The target is aspartate 1-decarboxylase from Verrucomicrobiales.

Target sequence: MLRQYLKSKIHRAVITQADIEYEGSIELPGNLMDEVDLVEGEKVLVASVTSGNRLETYAQRGADGTDFIINGGAAHRIKKGERVTIMAWGLSEGPVVARRIVMNEKNEVVARSGPENPRERVPYGESQ

Starting minibinder sequence: SEKLEELVELLEEIVEEDGGEVTFYFDNMYDPDDWEEIKAKKSNLRAAAKKMVKAQKKYGPPAFKIKSKKKAKKLEELLEEIVEEEEQ

All structures and outcomes described here were computed, and remain predictions untested by experiment.

The first variant was Y25T/D33A/K65R. The binder's Y25, on its first strand, rested against the target's V102, V110 and A111, while loop residue D33 only grazed the target's V49. K65, also in a binder loop, hydrogen-bonded to the backbone of the target's V109 and lay against V110, close to the like charge of R112. The variant was predicted to bind far worse than the starting design, and no reliable binding arrangement emerged. Losing the ring at position 25 may have stripped away hydrophobic packing, but the three mutations could not be judged separately.

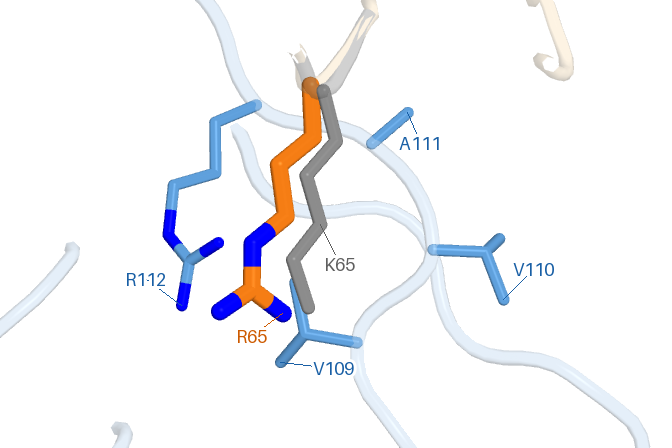
K65R beside the target's V109, V110, A111 and R112, with the old side chain in gray, the new one in orange and target residues in blue. Each close-up shows one of several predicted models, with close polar atoms joined by dashes; the discussion ignores those that don't recur across predictions.

Y30F took the hydroxyl off a binder loop tyrosine that just brushed the target's W89. Predicted binding was about the same. The phenylalanine found no lasting contact, suggesting that the hydroxyl had contributed little, and the starting sequence remained the working design.

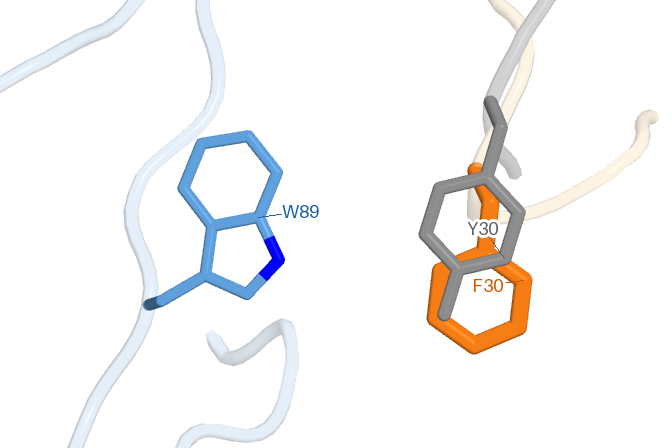
Y30F and the target's W89.

P62A replaced a loop proline at the fringe of the target's R100 and S113. This variant was predicted to bind about as well as the working design and was not kept. Alanine made the same glancing contacts, so the rigidity of proline seemed dispensable here.

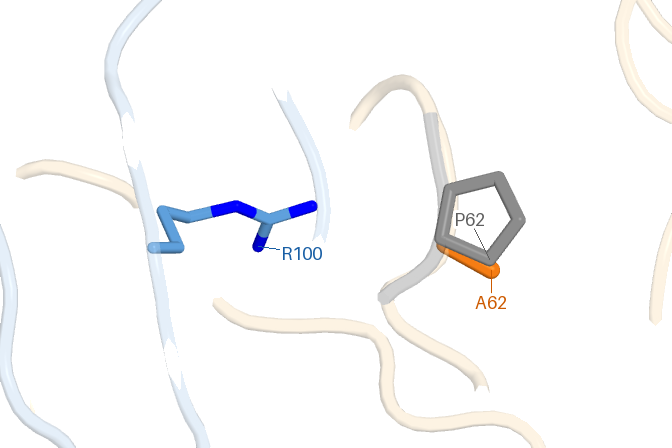
P62A and the target's R100.

D33F put an aromatic ring in place of the aspartate that skimmed the target's V49. The variant was predicted to bind better and became the working design. F33 settled against the target's S48, V49 and G52. A small serine, a valine and a glycine offer a surface that a flat ring can cover, which probably explained its advantage over a short, charged side chain that prefers water.

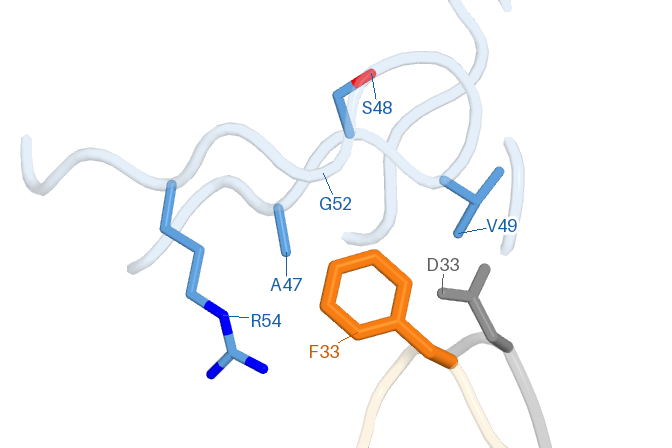
D33F with the target's A47, S48, V49, G52 and R54.

Next came A63M, at a binder loop alanine that touched the target's A111 and R112. Predicted binding improved, and the mutation was carried forward alongside D33F. Methionine reached the target's H11, R100, V102, R112 and S113, and the binder's W35 gained contact with V102. The long, flexible side chain likely filled space that alanine had left empty, lying against the valine and the nonpolar portions of the polar residues around it.

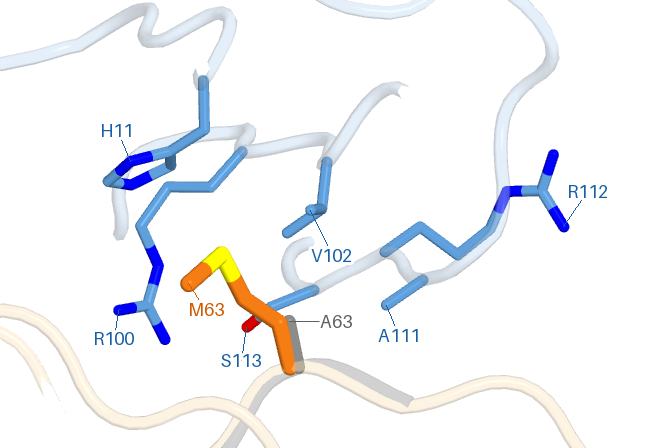
A63M among the target's H11, R100, V102, A111, R112 and S113.

E84R reversed a charge on the binder's third helix, where the glutamate had no persistent contact with the target. Binding was predicted to be essentially unchanged. Arginine found no partner either, and the mutation was dropped.

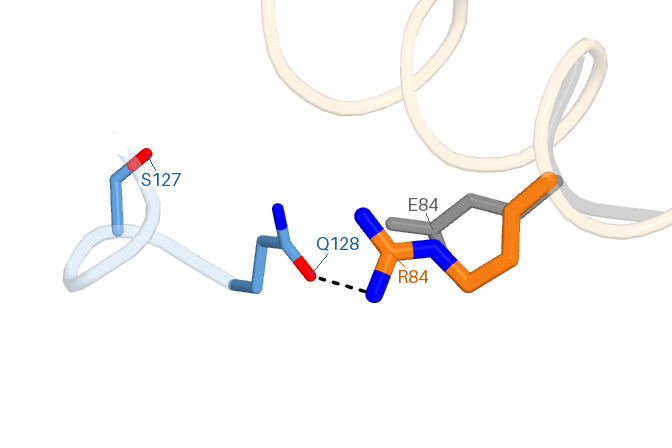
E84R with the target's S127 and Q128.

On the same helix, E80Y replaced another glutamate that stood clear of the target. The prediction showed no real difference in binding, so the working design stayed. The tyrosine did not engage the target, and a ring presumably helps only where it has a surface to cover.

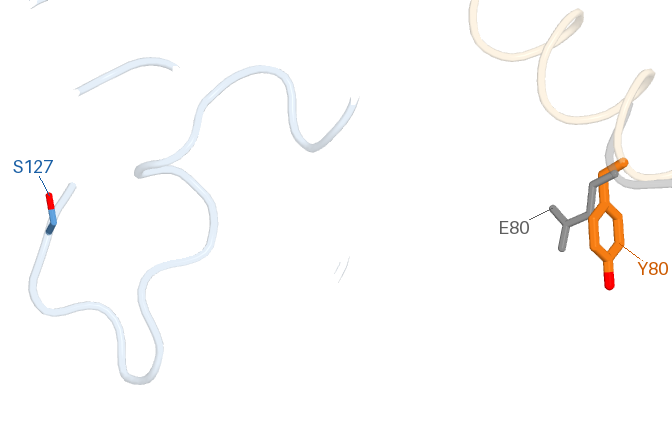
E80Y and the target's S127.

E84I exchanged the unengaged glutamate at position 84 for a branched hydrophobic residue. It too was predicted to bind much like the working design and was set aside. Isoleucine formed no stable contact.

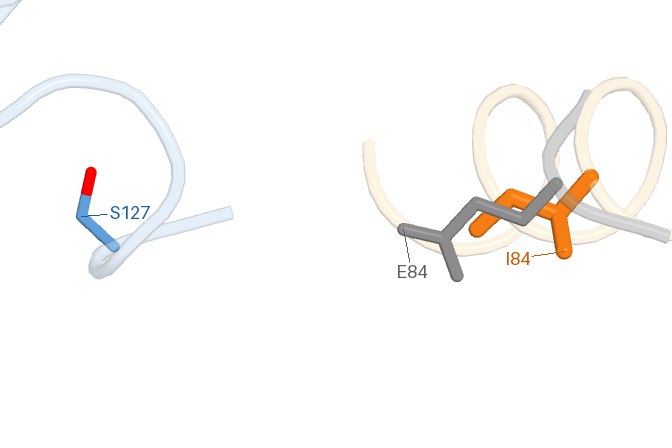
E84I and the target's S127.

E84Q removed the charge of that same free glutamate while preserving its shape. Predicted binding again held level, and E84 was retained. Glutamine also stayed off the target. With acidic, basic, hydrophobic and neutral polar residues all performing alike, this position appeared to lie outside the interface.

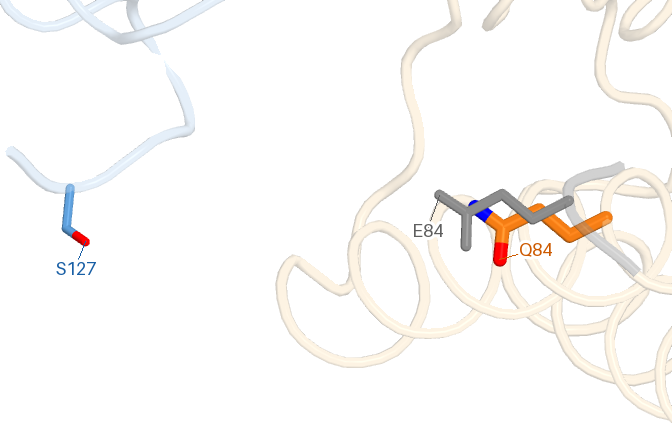
E84Q and the target's S127.

Y25L/D27E/F33H altered three interface residues. Y25 lay on the target's V102 and A111, and F33 covered S48, V49 and G52. The binder's loop residue D27 formed salt bridges with the target's K9 and R100, hydrogen-bonded to H11 and pressed against both K9 and H11. The combination was predicted to bind far worse and was discarded.

The binder shifted on the target. E27 kept the salt bridges and hydrogen bond but lost the close packing, H33 held only V49, and L25 touched H11 and V102. The binder's N28 and P61 lost their backbone hydrogen bonds to K9 and R100, and W35 left V102. New links, including a hydrogen bond from the binder's M29 to K9 and a salt bridge from its E37 to R12, evidently did not compensate. A longer acid or poorer hydrophobic coverage could each have contributed.

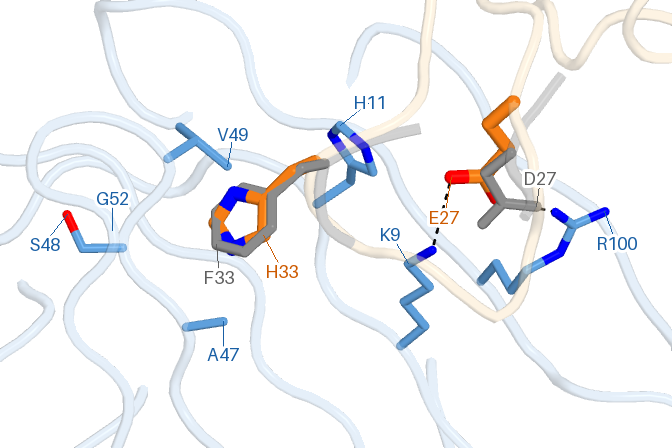
D27E and F33H with the target's K9, H11, A47, S48, V49, G52 and R100.

D27E/F33D/W35F lengthened the acid bridging K9 and R100, restored aspartate where F33 covered the patch around V49, and shrank a loop tryptophan that lay against the target's H11, R12 and V102. Far worse binding was predicted, with no dependable placement of the binder, and the working design stood. Reverting position 33 probably surrendered its earlier gain. D27E had now appeared in two poorly performing variants, though never alone, so its own cost remained uncertain.

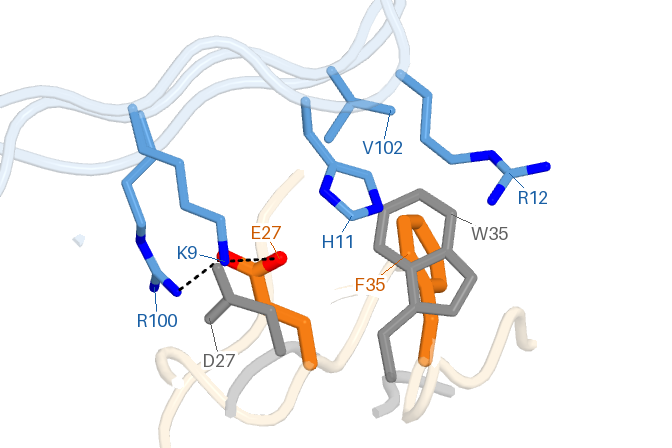
D27E and W35F with the target's K9, H11, R12, R100 and V102.

F64D changed a binder loop residue whose backbone hydrogen-bonded to the backbone of the target's R112. The variant was predicted to bind far worse and was not adopted. Aspartate preserved that bond, and the only contact lost was elsewhere, between the binder's P32 and the target's R54. The contacts did not explain so large a drop. Perhaps the ring supported the binder's own structure and held this loop in shape.

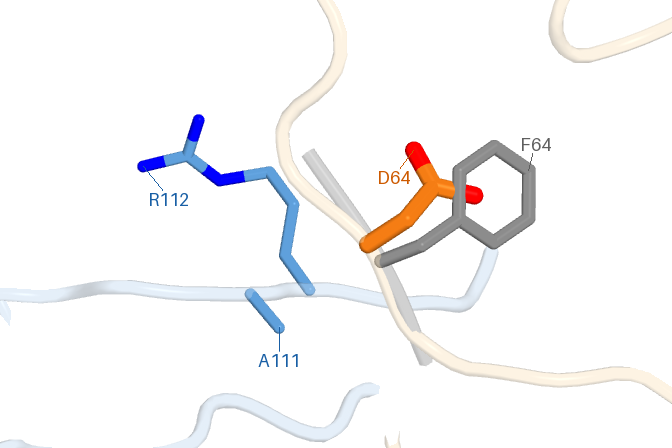
F64D beside the target's A111 and R112.

Y25F removed only the hydroxyl from the tyrosine resting on the target's V102 and A111. This variant was predicted to bind far better, and it became the working design. F25 lay against H11, R12 and V102. Elsewhere, the binder's T23 reached V110, and M29 and P32 gained backbone hydrogen bonds to K9 and T85, while P32 left R54 and W35 left H11 and V102. The hydroxyl may have been awkward to bury, so that removing it let the binder seat more comfortably. Keeping a ring might also matter, although threonine and leucine had been tried only alongside other mutations.

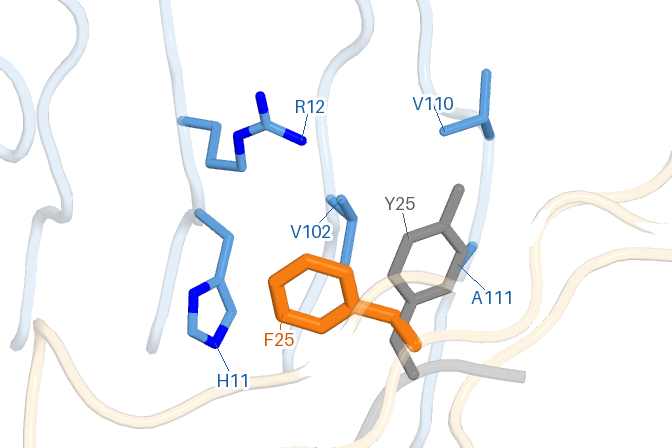
Y25F with the target's H11, R12, V102, V110 and A111.

K65L replaced a lysine that by then only skirted the target's V109, V110, A111 and R112. Predicted binding was far worse, and the lysine stayed. Leucine did pack against V110 and R112, and the binder's W35 regained H11. Meanwhile F25 moved from H11 and R12 toward V110 and A111, and T23 lost V110. These exchanges gave no clear account of the loss. Leucine cannot make the side-chain hydrogen bond to V109 seen in the starting design, which may have mattered, but that bond was not steady in the working design either.

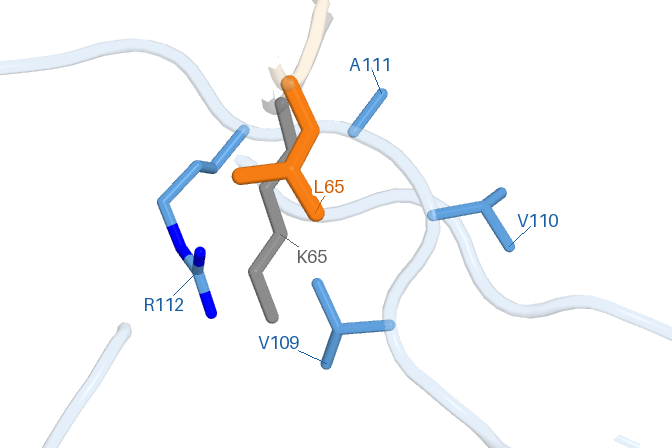
K65L beside the target's V109, V110, A111 and R112.

Y59R changed a tyrosine on the binder's second helix that had no sustained contact with the target. It was predicted to bind worse and was left behind. Arginine made no contact either, though F25 and T23 rearranged as they had with K65L, and P32 regained R54. The effect was presumably indirect, perhaps through the binder's own packing or through added positive charge facing a site already rich in arginine.

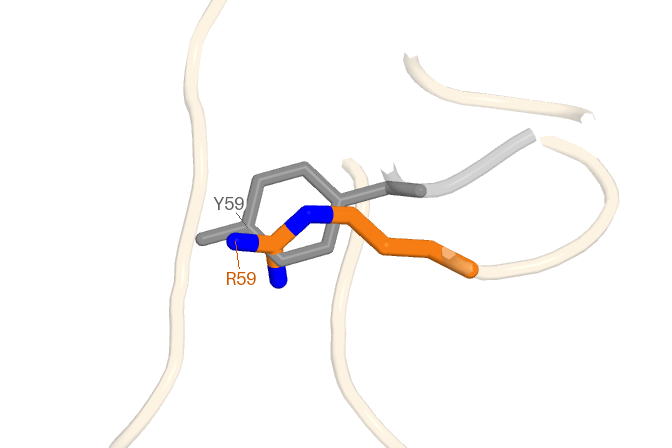
Y59R, with no target residue near enough to be drawn.

D34S/W35L/A72V combined two neighboring loop mutations with one on the third helix. Neither D34 nor A72 held a steady target contact, while W35 lay against the target's R12. The variant was predicted to bind better and became the working design. L35 fitted against H11, R12 and V102, S34 lightly touched H11, and V72 stayed away from the target. The binder's F33 extended its contact to R54.

A compact leucine may have fitted beside F25 more easily than tryptophan, but no mutation could be credited individually. F25 again moved toward V110 and A111 as T23 lost V110. Since that shift accompanied both losses and a gain, it was unlikely to have decided any of them.

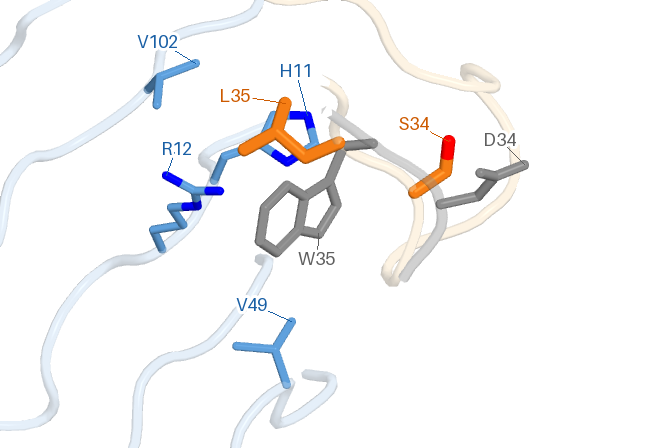
W35L and D34S with the target's H11, R12, V49 and V102.

The best design overall therefore carried Y25F/D33F/D34S/W35L/A63M/A72V. It was predicted to bind far better than the starting design, with a confidently modelled interface.

Final sequence: SEKLEELVELLEEIVEEDGGEVTFFFDNMYDPFSLEEIKAKKSNLRAAAKKMVKAQKKYGPPMFKIKSKKKVKKLEELLEEIVEEEEQ

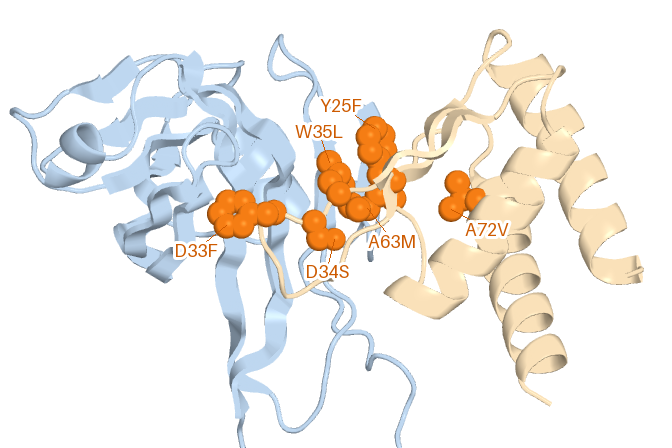
The final complex, with the target in pale blue, the binder in pale orange and side chains that differ from the start as orange spheres.

For this target, the predictions favored nonpolar side chains on two patches. Around the target's V102, they favored phenylalanine at binder position 25, reaching V110 and A111, and methionine at 63, extending between H11, R100 and R112. Leucine at 35 joined them in the best design, though it was never tested alone. On the patch formed by the target's A47, S48, V49, G52 and R54, they favored phenylalanine at 33, with the binder's P32 alongside on A47, T85 and M87.

Polar contacts completed the modelled interface. The binder's D27 paired with the target's K9 and R100 and hydrogen-bonded to H11, and its E37 paired with R12. Backbone hydrogen bonds tied binder residues 28, 29 and 31 to K9, 32 to T85, 61 to R100 and 64 to R112, while the binder's K65 bonded to the backbone of V109.

The predictions argued against aspartate at binder positions 33 and 64, leucine at 65 and arginine at 59, so side chains with little direct contact were not always free to change. Less certainly, they discouraged lengthening D27 or removing the ring at 25. The substitutions tried at positions 30, 62, 80 and 84 offered no predicted gain.